# Side-chain swaps in a minibinder against general stress protein 26

Target, general stress protein 26 from Bacillales: MSQQDLKSQVMKIISDHKIGVLSTVENNKPHSRYMTFYHEDLTLFTPTKMDTEKTEEIKKNPYVSVLLGYEEKGQSDAYVEVFGSSSINDSQDLKMKYWDEAFNQWFQGPEDPNYVFLQIQPETVRLLNLNGEKPQELNL

Starting minibinder, 75 residues: GVAEGFALIAELAGQVVDLVRSSPDDGEPLEARTYKYAMRVYRENRERLATIEEDFDPAAIFTFLLRDAERLLAQ

This is the structural model for those sequences.
């Protein structure tokens, strides 16, 4: 498919799926967990608590991967793989923009200094399992 | 592990559905009622849910809980 069509499919999957798997590297070993994701264009953001194992891993090795999609609803569930570099983003504008009332269970409001985001800058974006087709890489 | 985590979330999503279905509709939208009861069920089960936080970030737990409850209510 064209790059324009490919980007549209990627953006649809990212927009339709709030939960993905974040994989990080600690001591040359992968660690994975489910996280909630937001996006602006192809840049991903996930709320996290400062000074966790994840934030320490990122300081040592910033490279991460994210899988979004594939909900086991059918054999041809398409999903997106984002590989990129991560950083901590504690901008108050971002924290206010994505504040959710449920977050009061873990944070003391949107200004809580422990409430931050991992920002994932994409370096490789692939669409996988669209109608059983081979992986397709989006030109960035 | 992850399987135990999904099993716990599914169990608690059933409790959210039970609360939604047993509570009279007083004009509040279904989506808002489901969110409210998901927050209550999460809070009442915080200790059990803490046992799965190695595999699921707390925000992801709540999102799965809400999604599973909404899917059950749509059936």
């Amino acid at each position: 498919m064209s790059q324009q069509d490919l980007k549209s499919q990627v953006m649809k999957i990212i927009s339709d799926h709030k939960i993905g798997v974040l994989s990080t590297v600690e001591n040359n070993k992968p660690h994975s967990r489910y996280m909630t994701f937001y996006h602006e264009d192809l840049t991903l953001f996930t709320p996290t608590k400062m000074d966790t194992e994840k934030t320490e891993e990122i300081k040592k090795n910033p490279y991460v991967s994210v899988l979004l999609g594939y909900e086991e609803k059918g054999q041809s569930d398409a999903y997106v793989e984002v590989f990129g570099s991560s950083s901590i983003n504690d901008s108050q504008d971002l924290k206010m923009k994505y504040w959710d009332e449920a977050f009061n269970q873990w944070f003391q409001g949107p200004e809580d200094p422990n409430y931050v985001f991992l920002q994932i800058q994409p370096e490789t974006v692939r669409l996988l399992n669209l109608n059983g087709e081979k992986p397709q890489e989006l030109n960035l | 592990g992850v399987a135990e985590g999904f099993a716990l979330i599914a169990e608690l999503a059933g409790q959210v559905v039970d609360l939604v279905r047993s509570s009279p509709d007083d004009g509040e939208p279904l989506e808002a009622r489901t969110y409210k009861y998901a927050m209550r069920v999460y809070r009442e089960n915080r200790e059990r849910l803490a046992t799965i936080e190695e595999d699921f970030d707390p925000a992801a737990i709540f999102t799965f809980l809400l999604r599973d409850a909404e899917r059950l209510l749509a059936q």

The site on the target combined strands bearing Ile19, Tyr34, Met35 and Thr36 with a helix bearing Ala102, Gln105 and Trp106. The binder met it mainly through helices 2 and 3 and the loop between them.

All structures and outcomes here come from computational predictions, and no affinity was measured. Each variant carried one swap in the binder and was compared with the running best, initially the starting design.

## 1. Val2Leu

Val2Leu, in binder helix 1, left predicted affinity about the same. Valine had only grazed target Tyr34, whereas the longer leucine packed against it, and binder Met39 also gained contact with target Ala102. The extra packing brought no clear advantage, and Val2 was kept.

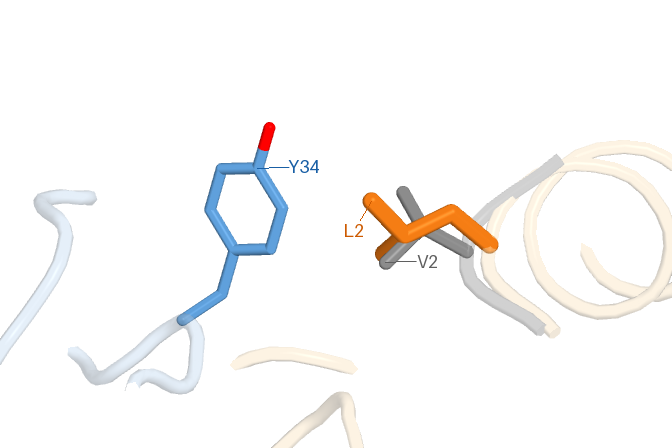
Val2Leu beside target Tyr34, with the old side chain in gray, the new one in orange and the target in blue. In every panel, a dashed line is a polar contact in that particular model; the text follows the consensus of the predictions, so the two can differ.

## 2. Phe64Asn

Phe64Asn, in helix 3, produced a predicted loss. Phenylalanine had rested against target Ile19 and Tyr34, a hydrophobic surface that a smaller, polar amide would probably cover poorly. The variant could not be placed confidently on the target, so its contacts were unknown. Phe64 stayed.

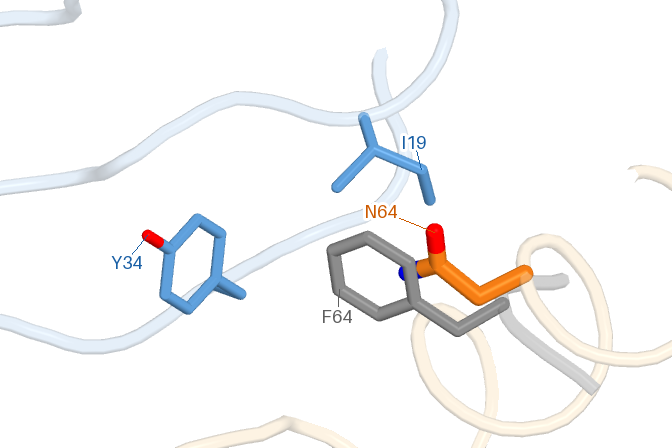
Phe64Asn with target Ile19 and Tyr34.

## 3. Ala60Tyr

With Ala60Tyr in helix 3, the binder was predicted to bind far more weakly. The alanine methyl group had fitted against target Tyr34 and Met35. No reliable pose emerged for the variant, but a plausible explanation is that this close approach left no room for an aromatic ring. Ala60 was retained.

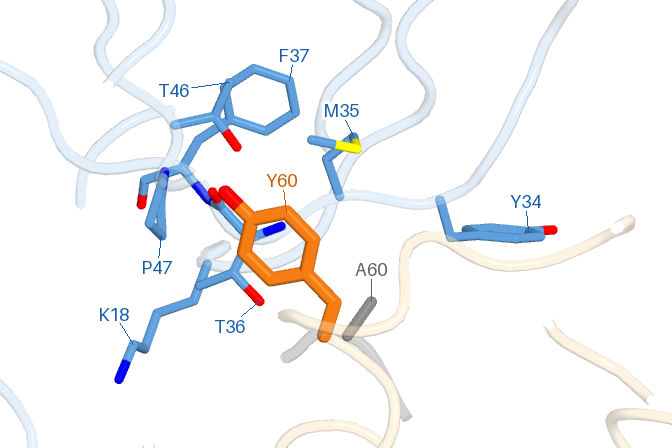
Ala60Tyr laid onto the earlier design's pose, among target residues including Tyr34, Met35 and Thr36.

## 4. Phe56Arg

The modelled interaction became much weaker with Phe56Arg, in the loop between helices 2 and 3. Phenylalanine had packed against target Tyr34, and a flexible, charged arginine was probably a poor substitute in that aromatic pairing. The variant's placement was too uncertain to assign new contacts, and the swap was dropped.

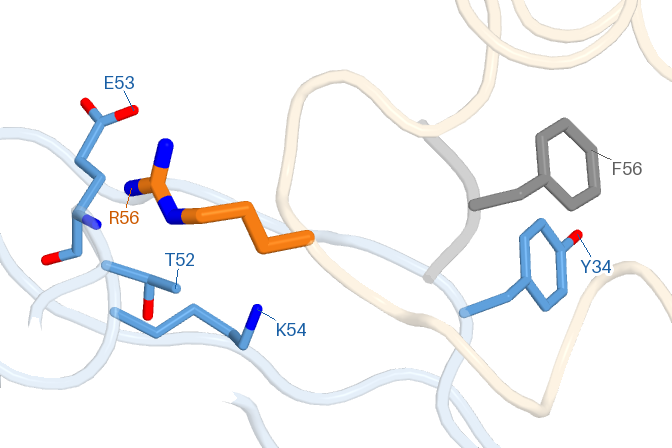
Phe56Arg laid onto the earlier design's pose, with target Tyr34, Thr52, Glu53 and Lys54.

## 5. Tyr35Lys

Tyr35Lys, in helix 2, gave a predicted gain. Tyrosine had formed hydrogen bonds to target Asp100 and the backbone of target Ala102. Lysine replaced these with a salt bridge to Asp100, suggesting that a positive charge suited this acidic loop residue better than a neutral hydroxyl. Binder Met39 also settled against Ala102, although that contact had appeared with Val2Leu without benefit. This variant became the running best.

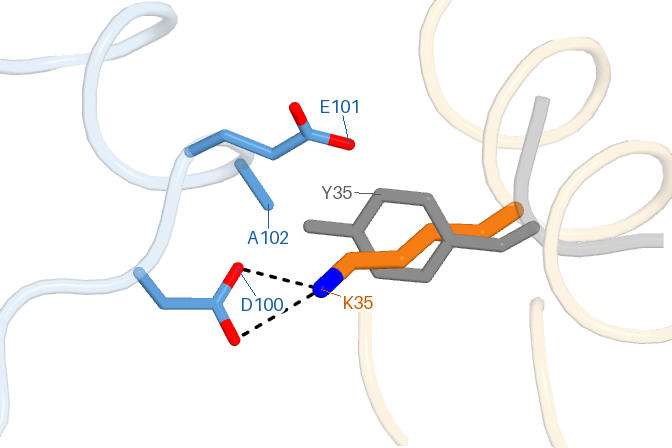
Tyr35Lys with target Asp100, Glu101 and Ala102.

## 6. Thr63Asp

Predicted affinity rose with Thr63Asp, in helix 3. Like threonine, aspartate lay against target Ile19 and hydrogen-bonded to target Thr36, but it added a salt bridge to target Lys18. That bridge did not persist in later models, so the benefit may also have reflected the carboxylate's strength as a hydrogen-bond acceptor. Asp63 was carried forward with Lys35.

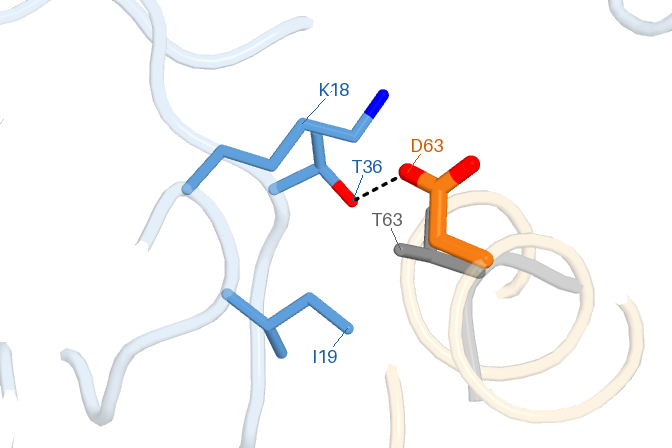
Thr63Asp with target Lys18, Ile19 and Thr36.

## 7. Ala59Ile

The variant with Ala59Ile, near the start of helix 3, was predicted to bind more tightly. Alanine had touched target Trp106 and made a backbone hydrogen bond to target Thr36. Isoleucine packed against target Thr36, Pro47, Phe103 and Trp106, apparently filling a largely hydrophobic pocket between the strands and the helix.

That packing seemed to outweigh the loss of a backbone hydrogen bond to Thr36 and of the salt bridge between binder Asp57 and target Lys54. Ile59 joined the running best.

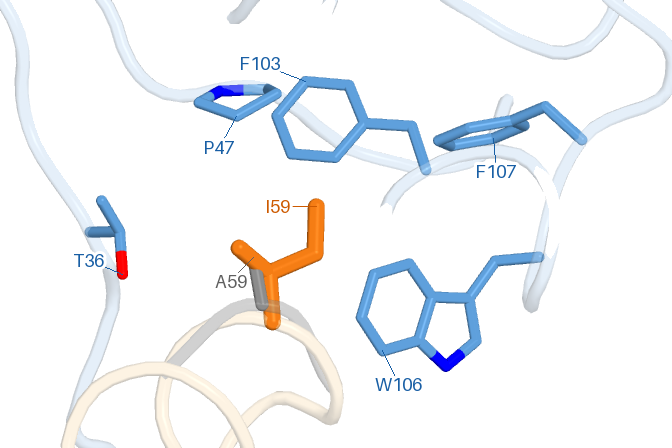
Ala59Ile with target Thr36, Pro47, Phe103, Trp106 and Phe107.

## 8. Glu54Gln

Glu54Gln, late in helix 2, made no appreciable difference to the modelled interaction. Both side chains only brushed target Ser32 and Arg33, so the negative charge had probably contributed little. Glu54 remained.

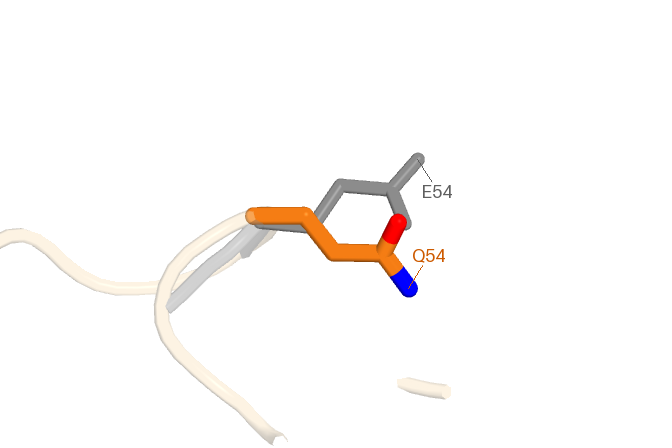
Glu54Gln, with no target residue near enough to be drawn.

## 9. Arg46Asn

Predicted affinity held steady with Arg46Asn, in helix 2. Arginine had donated a hydrogen bond to the backbone of target Gln105, while the shorter asparagine made no lasting contact. Elsewhere, binder Arg67 formed a salt bridge with target Glu71, and binder Arg71 approached the similarly charged target Lys73. These changes may have been minor or may have offset one another. The swap was not adopted.

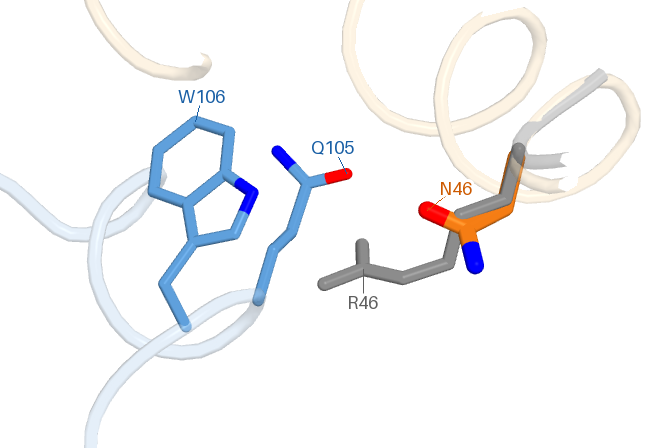
Arg46Asn with target Gln105 and Trp106.

## 10. Arg71His

Arg71His, toward the end of helix 3, gave neither a predicted gain nor a loss. Although this arginine had paired with target Glu71 in the starting design, in the running best it merely skimmed target Glu72, leaving little to lose. Histidine found no stable partner, and the bridge from binder Asp57 to target Lys54 returned. The running best was unchanged.

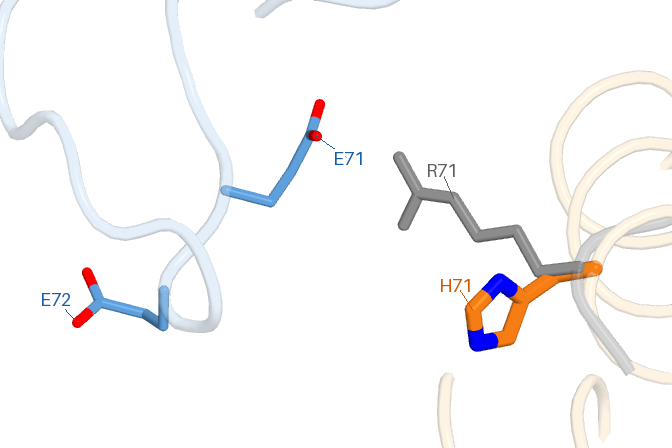
Arg71His with target Glu71 and Glu72.

## 11. Arg67Lys

With Arg67Lys in helix 3, the binder was predicted to bind about as tightly as before. The swap preserved the positive charge, and neither residue consistently engaged the target. Binder Asp57 again paired with target Lys54 without evident benefit. Arg67 was kept.

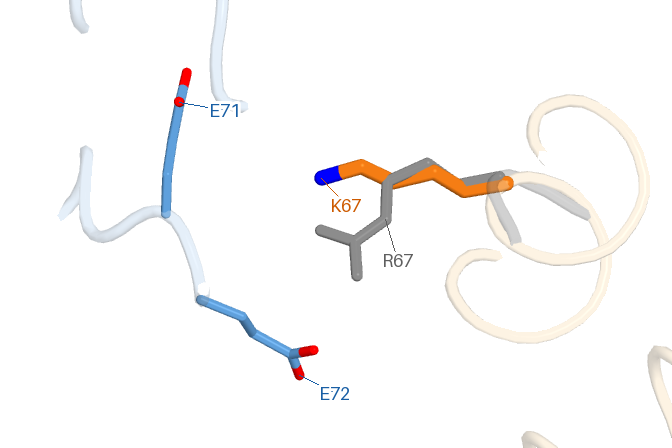
Arg67Lys with target Glu71 and Glu72.

## 12. Arg46Gln

Arg46Gln, in helix 2, left the modelled interaction at much the same strength. Glutamine, though longer than asparagine, also failed to keep the hydrogen bond to the backbone of target Gln105 or make another steady contact. Binder Asp57 and Arg67 gained salt bridges to target Lys54 and Glu71, respectively. Arg46 stayed, although both amide variants suggested that its hydrogen bond was dispensable or readily compensated.

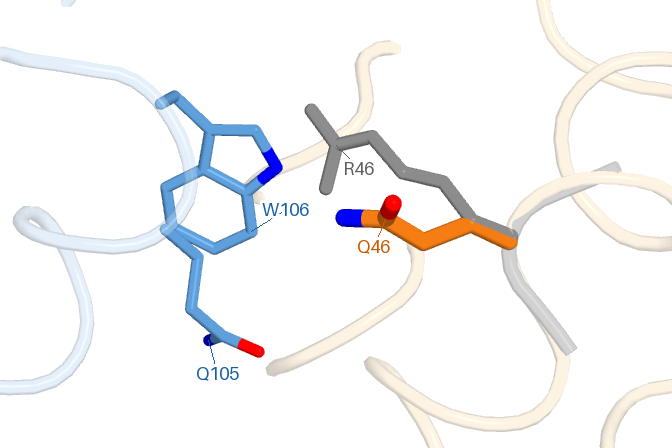
Arg46Gln with target Gln105 and Trp106.

## 13. Phe6Leu

Phe6Leu, in helix 1, had little effect on predicted affinity. Phenylalanine had leaned on target Tyr34, whereas leucine held no contact with the target, and binder Arg67 gained a bridge to target Glu71. Together with Val2Leu, this suggested that helix 1 played a minor part in covering Tyr34. Phe6 was retained.

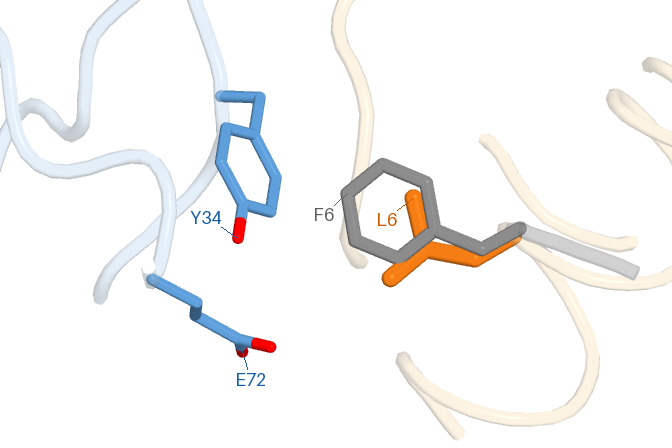
Phe6Leu with target Tyr34 and Glu72.

## 14. Glu54Asp

The prediction for Glu54Asp, in helix 2, was level with the running best. The shorter acid stayed at the fringe of target Ser32 and Arg33, as glutamate had. Neither shortening nor neutralizing this side chain had mattered, and Glu54 stayed in place.

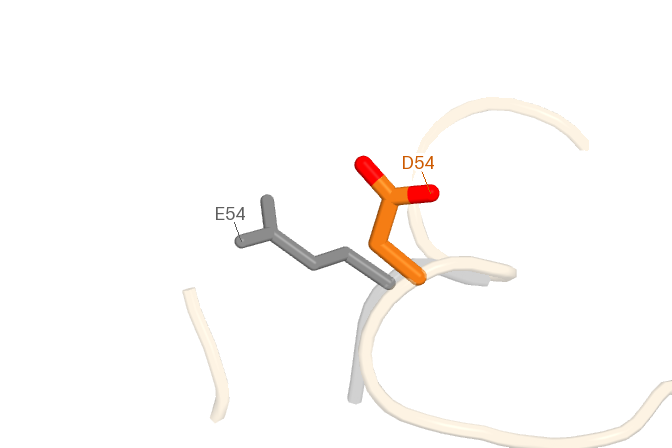
Glu54Asp, with no target residue close enough to appear.

## 15. Asp63Leu

Predicted affinity fell sharply with Asp63Leu, in helix 3. Leucine preserved the contact with target Ile19 and packed against target Thr36, but could not reproduce aspartate's hydrogen bond to it. Covering that hydroxyl without offering a partner was probably costly, since both threonine and aspartate had supplied one. The returning bridge between binder Asp57 and target Lys54 did not compensate, and Asp63 was kept.

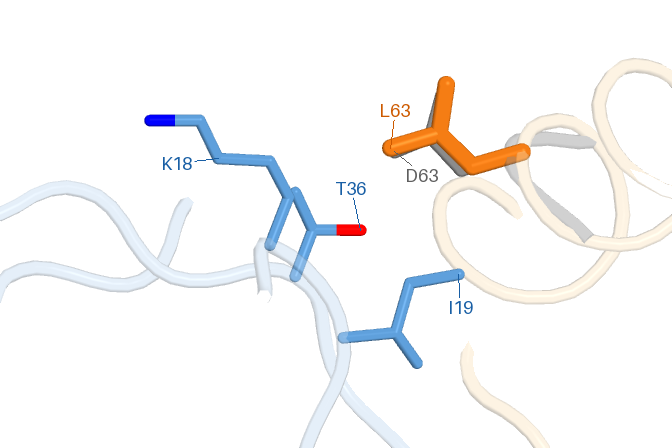
Asp63Leu with target Lys18, Ile19 and Thr36.

## 16. Asp55Arg

Asp55Arg, at the end of helix 2, left predicted binding essentially unchanged. Both residues hydrogen-bonded through their backbone to the backbone of target Tyr34, which probably explained why even a charge reversal was tolerated. The swap was not carried forward.

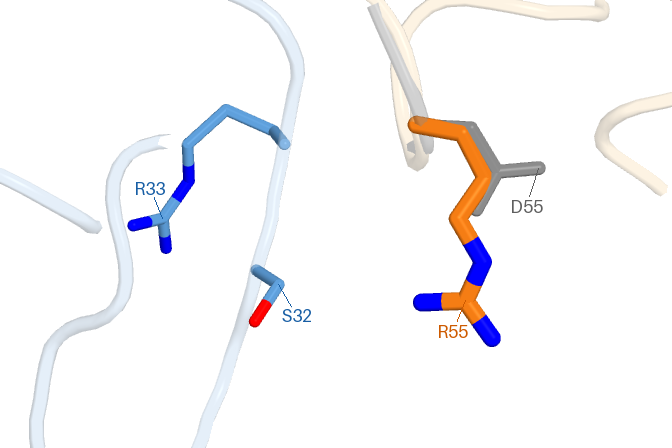
Asp55Arg with target Ser32 and Arg33.

## Final design

The best design overall combined Tyr35Lys, Thr63Asp and Ala59Ile. It showed a large predicted gain over the start, and its interface was modelled with confidence.

Final sequence: GVAEGFALIAELAGQVVDLVRSSPDDGEPLEARTKKYAMRVYRENRERLATIEEDFDPIAIFDFLLRDAERLLAQ

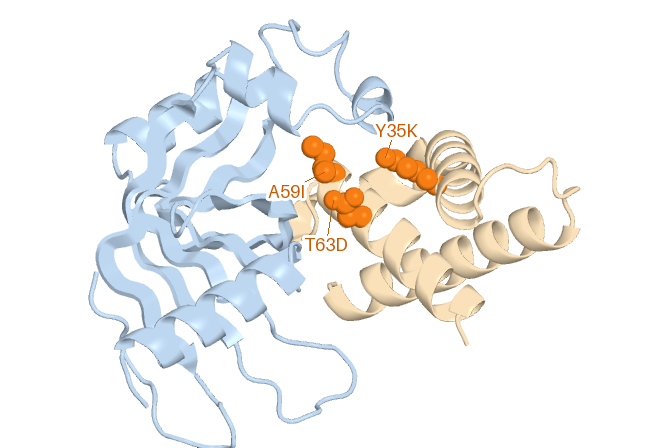
The whole final complex, with the target in pale blue, the binder in pale orange and the side chains from Tyr35Lys, Ala59Ile and Thr63Asp as orange spheres.

## What the predictions favored

The predictions favored a hydrophobic center with side chains sized to fit: aromatic rings at binder positions 56 and 64 around target Tyr34, a small alanine at 60, and a larger isoleucine at 59 reaching target Pro47, Phe103 and Trp106. Binder Tyr42, Pro58 and Phe62 also surrounded Trp106, but were not varied. Two charged residues complemented this packing, a lysine at 35 facing target Asp100 and an aspartate at 63 hydrogen-bonded to target Thr36.

Binder positions 2, 6, 46, 54, 55, 67 and 71 tolerated the swaps tried, and salt bridges to target Lys54 and Glu71 came and went without a clear effect. The predictions argued against trading the rings at 56 and 64 for charged or polar side chains, adding a bulky residue at 60, or placing a purely hydrophobic one at 63.